The target was a HicB family protein from Planctomycetota.

Target sequence: MSTRSKESSGRKAKASKLLDRPFDPALLKRARKIACGYRLVLEVDKEAGFIGSSVELPGVFADGPTPDSCVEATQQALAFAVATMIECGQNPPAPASTDKRDVQVNVRLTAHEKSLLQEAARRLGFKGISDFVRIAALERTSAA

Starting binder sequence: MIRLTREEIREIRRVFRETPGPVQVLARDPDGRIYLLFKTGDNIAAIGPLTEERALRLYRRVPKPLVEAFKSLRR

Folding the sequences together gives this model.
Amino acid sequence: MSTRSKESSGRKAKASKLLDRPFDPALLKRARKIACGYRLVLEVDKEAGFIGSSVELPGVFADGPTPDSCVEATQQALAFAVATMIECGQNPPAPASTDKRDVQVNVRLTAHEKSLLQEAARRLGFKGISDFVRIAALERTSAA
Amino acid sequence: MIRLTREEIREIRRVFRETPGPVQVLARDPDGRIYLLFKTGDNIAAIGPLTEERALRLYRRVPKPLVEAFKSLRR
């Protein structure tokens, strides 16, 4: 009788411990590249720490105790969603970054924080809070 | 199936936290929309809404399911 086929299956099963049916590696790589361009939204949550989602695929989200772990989990879920869409013959949404128009990041503030930032923006001659925050953050990145 | 409200997510997190290793579940909300919820590391992620076709294609492609932990959640 044939005992050979079971052992062949065993070799494949070992290579995919966490995933029973892994995505084709090339497909997953493409999906990760597409998802990497998506706009992430991070929100503080009283119970989970952080909840991450994306603008392009709003039904995909993850939680996490730290910002880094939450981003990682959200990006993984996005990659899986995109890979599945491609396998089903659907076009995933294009990443907003390819247009170079405007990328939107949502930041939630307390009323007090908003007041402080609005006053600082006004005092320093900025058109508004968004413009001030953008310039201040960019200055931090160029200091390296 | 499990509804995808904040209370439902809390219940899923409790089950996932108490269950070692990778787990996943397919859940329907009251409107019939399908979500795949899964544990990745210490995090819970969700993908949806999904058609039945996409849900079946995605099932078992993320962390391995743990059927025993979710038998009490069946409808």

All structures and changes in binding described here were computational predictions, and none was confirmed by experiment.

The first mutant combined T40I and A46D. In the binder, T40 on strand 2 had packed against target A73, and A46 on strand 3 had paired backbones with target F61 and packed against it. After these substitutions, predicted affinity was far lower, and the starting design remained the running best. No reliable complex was obtained. Aspartate favors strands poorly and may have been costly beside an aromatic ring, although its effect was not separated from that of T40I.

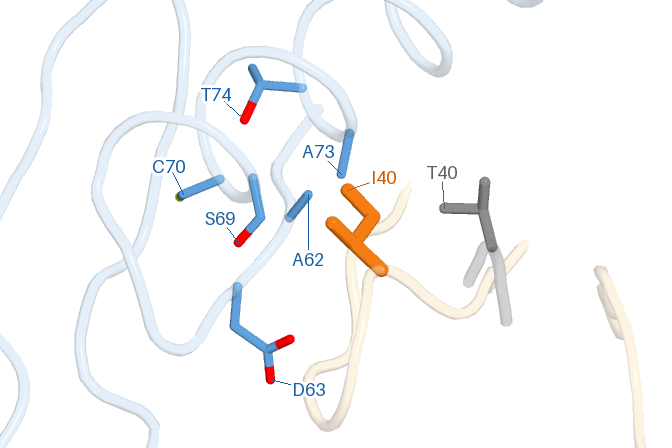
T40I overlaid on the earlier pose near target A62, D63, S69, C70, A73 and T74, with the old side chain in gray, the new one in orange and target residues in blue. Only one of the repeated predictions is pictured each time, with dashes for its possible hydrogen bonds; some don't hold up in repeat predictions, and the text doesn't count them.

The next mutant carried T40E, I44V, R54Q and R57V. Binder T40 had touched target A73, and I44 had hydrogen-bonded through its backbone to target D63. On helix 2, R54 had contacted target T84, C88 and Q90, and R57 target C88. The net result was improved predicted binding, and this mutant became the running best. The pose shifted: binder E40 met target L18, V44 kept the backbone bonds, Q54 retained target C88 and Q90, and V57 had no persistent partner. Shorter side chains may have let helix 2 settle differently, but no substitution could be credited individually.

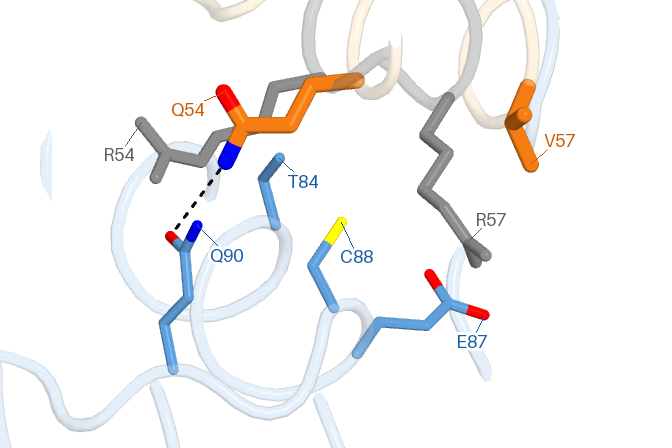
R54Q and R57V with target T84, E87, C88 and Q90.

N43D was paired with G48V, at opposite ends of binder strand 3. N43 had hydrogen-bonded to target S69 and the D63 backbone and packed on A73, while G48 had only grazed target G59 and V60. Predicted affinity showed a steep decline from the running best, which was retained. The mutant could not be placed with confidence. Aspartate would lose the amide donor and bring negative charge near target D63, and valine might not fit a loop position suited to glycine.

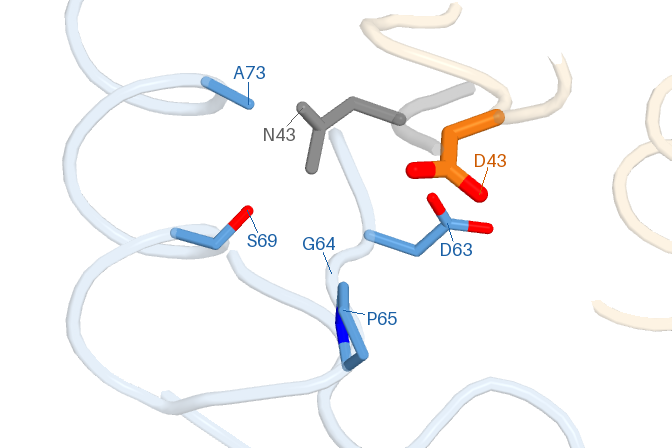
N43D overlaid on the earlier pose near target D63, G64, P65, S69 and A73.

Q24F, K39F, E40V and I47N were introduced together. Binder Q24 had brushed target L19 and D20, K39 had lacked a stable contact, E40 had rested on target L18, and I47 had packed against target A77, F80 and A81. Predicted binding went down sharply, and the mutant was discarded. No dependable pose emerged. A polar amide at binder position 47, facing a hydrophobic helix surface, was a plausible cause, though the other substitutions could have contributed.

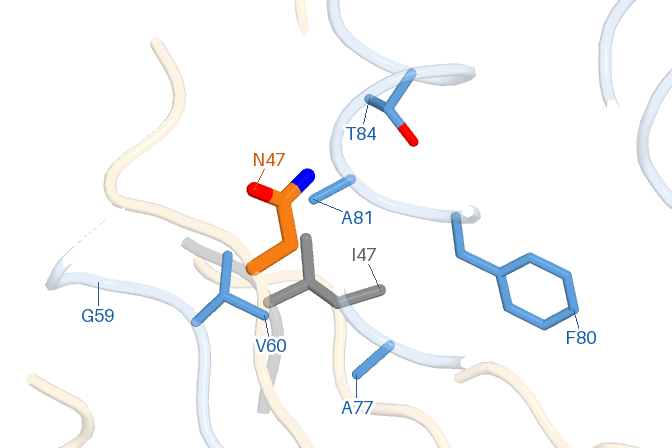
I47N with target G59, V60, A77, F80, A81 and T84.

Another mutant combined L36I with Q54R. Binder L36, on strand 2, had made no lasting target contact, whereas Q54 had packed on target C88 and hydrogen-bonded to Q90. The pair was predicted to be strongly affinity-lowering and was not kept. Binder R54 still bonded to target Q90 but packed on T84 and M85, I36 stayed out of contact, and binder N43 lost its bond to target S69. These modest changes did not explain so large a drop.

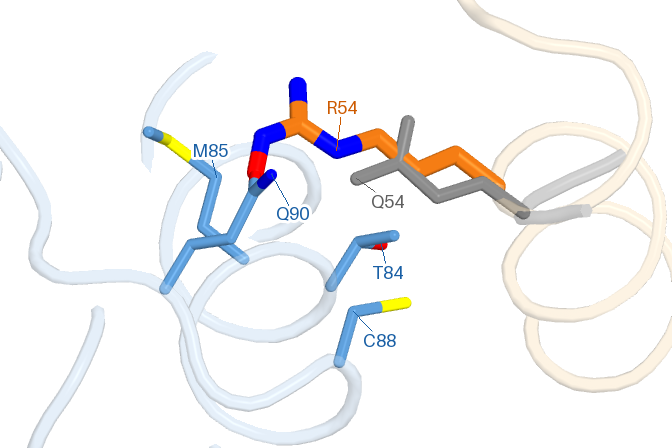
Q54R with target T84, M85, C88 and Q90.

N43Y was tested with Y59I. Binder N43 had linked the target D63 backbone and S69 while touching A73, and Y59 on helix 2 had no regular partner on the target. Set against the running best, this mutant had inferior predicted binding and was dropped. Binder Y43 packed on target D63 and A73 without either hydrogen bond, I59 made no stable contact, and binder F38 lost target F80. Ring packing probably replaced the amide's bonds poorly, although Y59I might also have disturbed the fold.

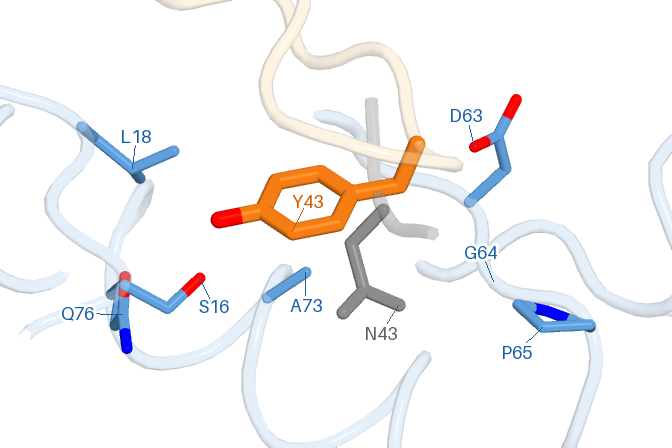
N43Y with target S16, L18, D63, G64, P65, A73 and Q76.

V44K was examined alone. Binder V44, on strand 3, had engaged target D63 through backbone hydrogen bonds. After this substitution, predicted affinity was much lower, and valine was retained. No credible pose was found, despite the potential attraction between lysine and aspartate. Both valine and isoleucine had supported the pairing, suggesting that a hydrophobic, β-branched side chain helped hold the strand in shape.

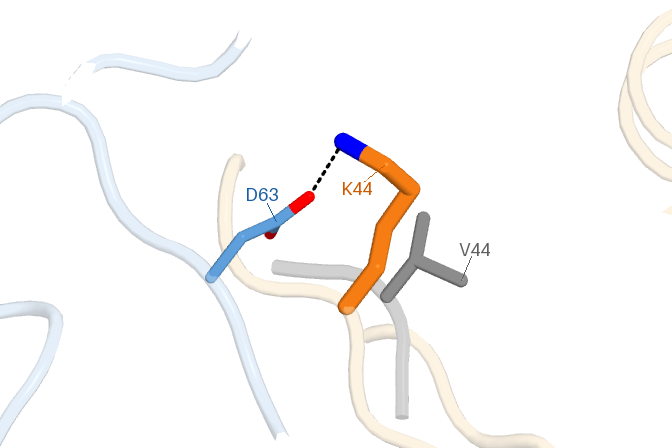
V44K with target D63.

R6I and Y59G followed. Binder R6, on helix 1, had formed salt bridges with target E43 and D45, while Y59 had no sustained target contact. Overall, predicted binding was essentially unaffected, and the running best stood. Binder I6 packed on target I51, G59 remained out of contact, and binder R3 acquired a salt bridge to target E43 and packing on F61. These new interactions may have offset the lost bridges.

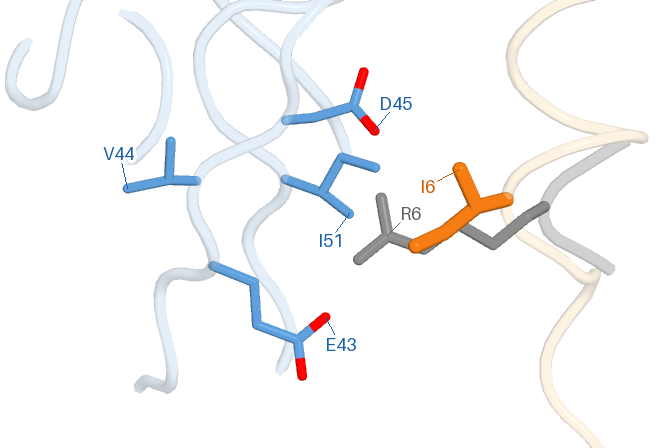
R6I with target E43, V44, D45 and I51.

The next pair was R3L and A45S. Binder R3, in the N-terminal loop, had packed on target P58, and A45, on strand 3, on target A62. Predicted affinity marked an improvement over the running best, and both substitutions were carried forward. Binder L3 made no persistent contact, while S45 still lay against target A62. Serine was evidently small enough for this site, but the contacts offered no explanation for the gain.

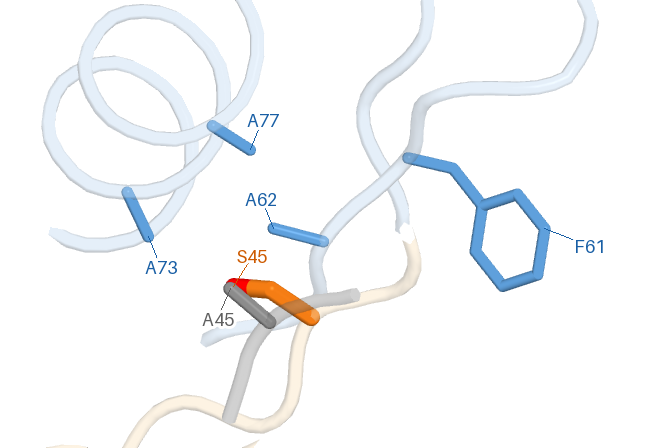
A45S with target F61, A62, A73 and A77.

L3R, which restored the original arginine, was combined with L4F. Neither binder leucine had held a stable contact with the target. Predicted binding went up, making this mutant the running best. Binder R3 hydrogen-bonded to target S53 and packed on P58, and F4 lay across target G59, V60 and F61. Binder M1, I9 and I12 also gained packing, on target G59, I51 and F61 respectively. The aromatic ring plausibly helped extend the hydrophobic interface, though its share could not be separated from that of the arginine.

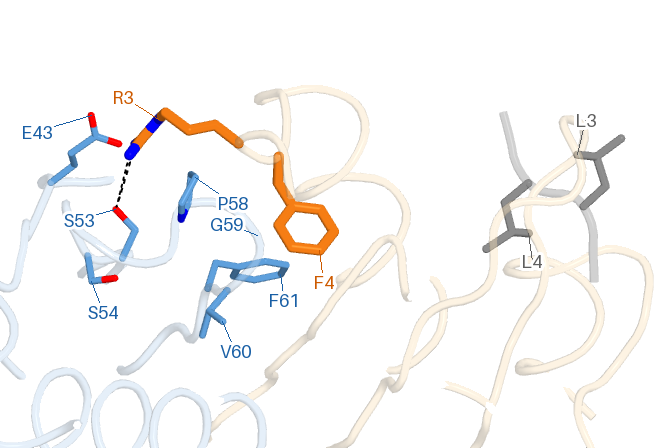
L4F and L3R, with the old binder overlaid on the new pose, near target E43, S53, S54, P58, G59, V60 and F61.

Q24I, E40S, N43F and R61K were made together. Binder Q24 had contacted target L18 and L19, E40 target K14 and L18, and N43 target D63, S69 and A73. Binder R61, on helix 2, had lain along target L19 to F23 and formed a salt bridge with E87. The set was classed as strongly affinity-lowering in the prediction and was rejected. Binder I24 lost a hydrogen bond to the target L18 backbone, S40 lost contact, and F43 packed without hydrogen bonding, while K61 preserved the salt bridge. The lost hydrogen bonds were a likely cause, consistent with the N43Y mutant.

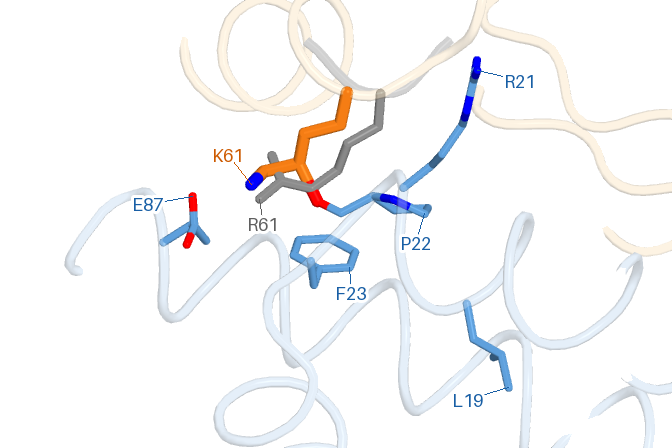
R61K with target L19, R21, P22, F23 and E87.

F38D was combined with V57A. Binder F38, on strand 2, had packed against target L18, A77 and F80, and V57 by now contacted target T84, E87 and C88. Compared with the running best, predicted binding was far inferior, so neither substitution was kept. Binder D38 had no stable partner, and A57 scarcely reached the target helix. Both substitutions removed nonpolar bulk from that helix face, which probably accounted for the loss.

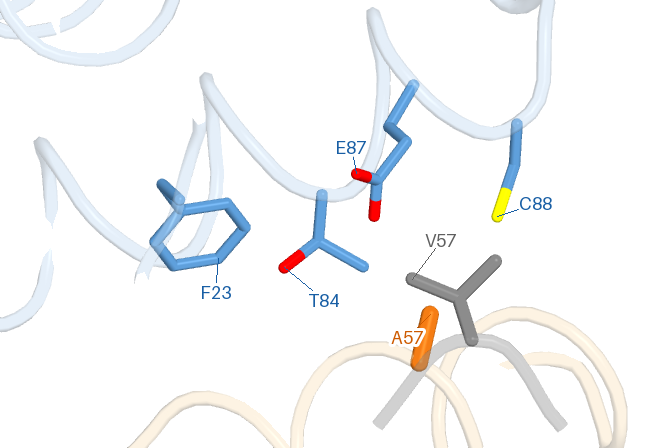
V57A with target F23, T84, E87 and C88.

R3Q, R13Y, R17I and R61K each replaced a binder arginine. R3 had contacted target S53 and P58, and R13 on helix 1 had formed salt bridges with target E47 and D63. R17 had grazed target E47, while R61 had bridged to target E87 and contacted the L19 to F23 loop. After these substitutions, predicted affinity was far lower, and the running best was unchanged. No trustworthy complex resulted. Removing positive charge opposite acidic target residues, particularly at binder position 13, was a reasonable but unisolated explanation.

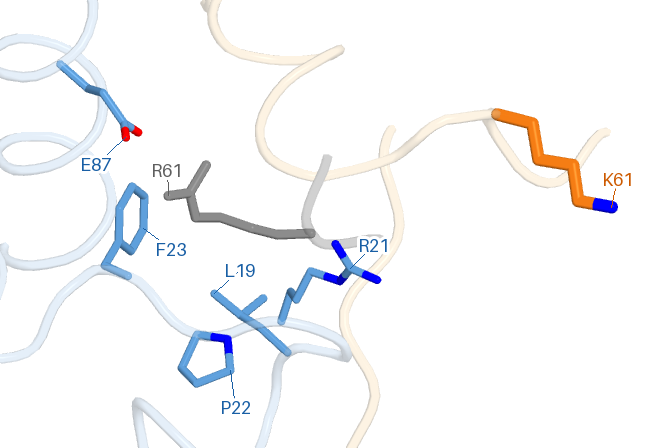
R61K overlaid on the earlier pose near target L19, R21, P22, F23 and E87.

R6D was tested by itself. Binder R6 had again been paired with target E43 and D45 through salt bridges. The upshot was much poorer predicted binding, and arginine was retained. Binder D6 made no lasting contact, binder M1 and F4 lost target G59, and R3 lost target P58. Because isoleucine had been tolerated here in the R6I and Y59G mutant, repulsion from the acidic patch seemed a likelier cause than loss of the bridges alone.

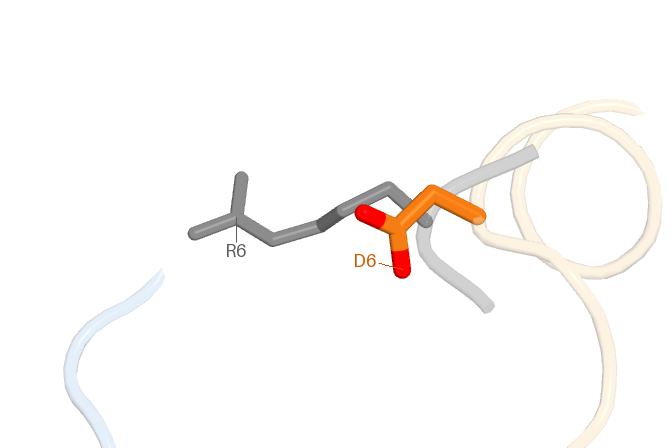
R6D, with the old binder overlaid on the new pose and no target residue close enough to be drawn.

V23A shortened a side chain on binder strand 1 that had made no consistent target contact. Predicted affinity registered an improvement over the running best, and the substitution was adopted. Binder A23 also stayed off the target, but binder L58 and V62 gained packing on target F80, and R61 on target P22. Meanwhile, binder Q24 lost target L18 and M1 lost target G59. The effect was presumably indirect, perhaps through repacking that brought helix 2 against target F80.

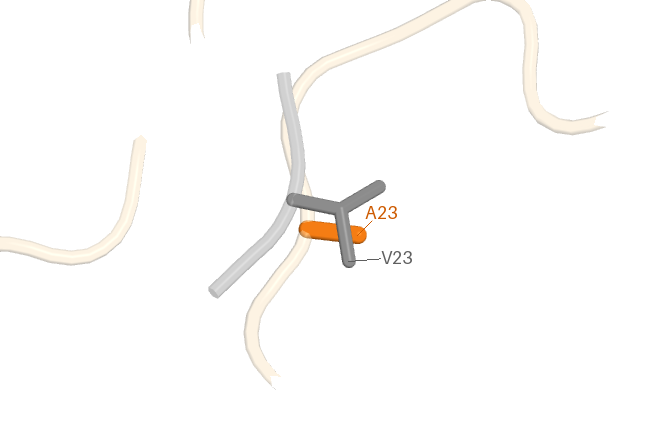
V23A, with the old binder overlaid on the new pose and no target residue close enough to be drawn.

I2R was paired with R61K. Binder I2 had only skimmed target P58 and G59, whereas R61 had bonded to the target R21 backbone, packed on P22 and F23, and bridged to E87. Predicted binding stayed about level, and the running best was kept. Binder R2 remained peripheral, while K61 held the salt bridge and contacted the same target loop. Lysine thus appeared an adequate replacement, suggesting that the earlier losses involving R61K arose from the accompanying substitutions.

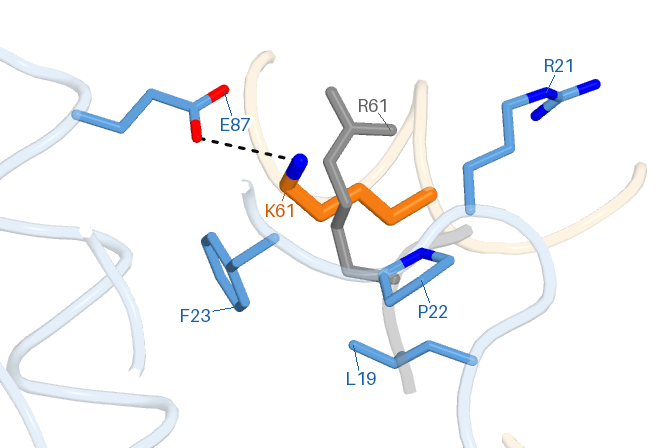
R61K with target L19, R21, P22, F23 and E87.

V44I and Q54R each restored a starting residue. Binder V44 had paired with target D63 through its backbone, and Q54 had packed on target T84 and hydrogen-bonded to Q90. This mutant was predicted to be strongly affinity-lowering and was set aside. Binder I44 kept the backbone bonds, and R54 contacted target T84, C88 and Q90, but binder F4 lost target V60 and R6 lost target E43 and I51. The local contacts did not explain the decline. Both mutants containing Q54R fared poorly, which cast suspicion on arginine without isolating its effect.

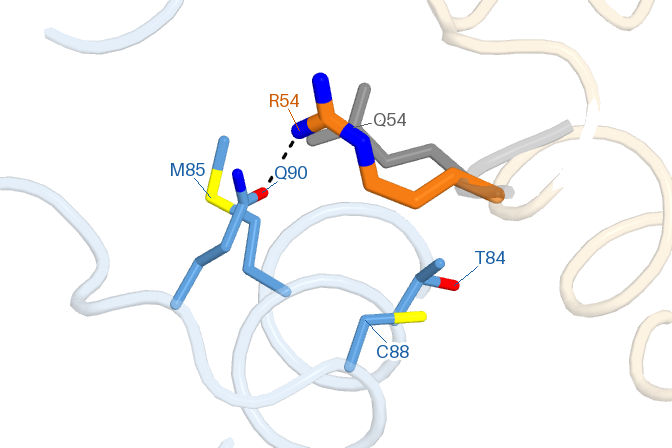
Q54R, with the old binder overlaid on the new pose, near target T84, M85, C88 and Q90.

The best design overall was the one obtained with V23A. It carried L4F, V23A, T40E, I44V, A45S, R54Q and R57V, had a confidently modelled interface, and was predicted to bind far better than the starting design.

Final binder sequence: MIRFTREEIREIRRVFRETPGPAQVLARDPDGRIYLLFKEGDNVSAIGPLTEEQALVLYRRVPKPLVEAFKSLRR

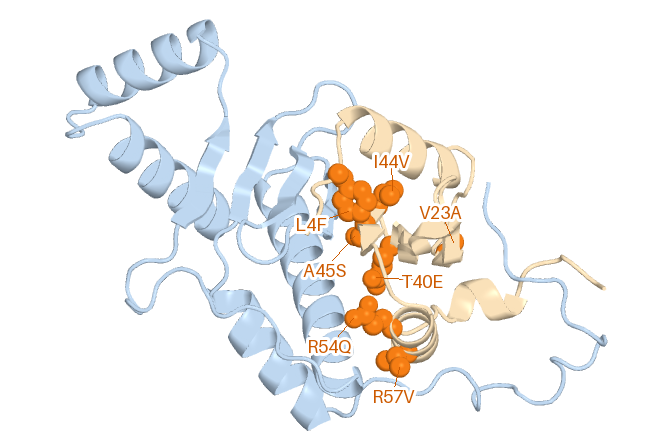
The final complex, with the target in pale blue, the binder in pale orange and side chains that differ from the start as orange spheres.

Taken together, the predictions favored a binder whose strand 3 paired with the target backbone at G59, F61 and D63. Along this binder strand, they favored a hydrogen-bonding asparagine at 43, valine at 44, small residues at 45 and 46, and glycine at 48. Hydrophobic binder residues F38, I47, V57, L58 and V62 covered the target helix from A77 to C88, while F4, I9 and I12 gathered around target F61. At the margins, the preferred design used binder R6 and R13 against target E43, D45, E47 and D63, glutamine at 54 against target Q90, and a basic residue at 61 against target E87. Away from the interface, alanine was favored over valine at binder position 23.

The clearest substitutions to avoid in the binder, each tested alone, were aspartate at 6 and lysine at 44. With less certainty, because they came in combinations, the predictions also disfavored polar or charged replacements at 38, 46 and 47, aromatic or acidic residues at 43, arginine at 54, and loss of the positive charge at 13.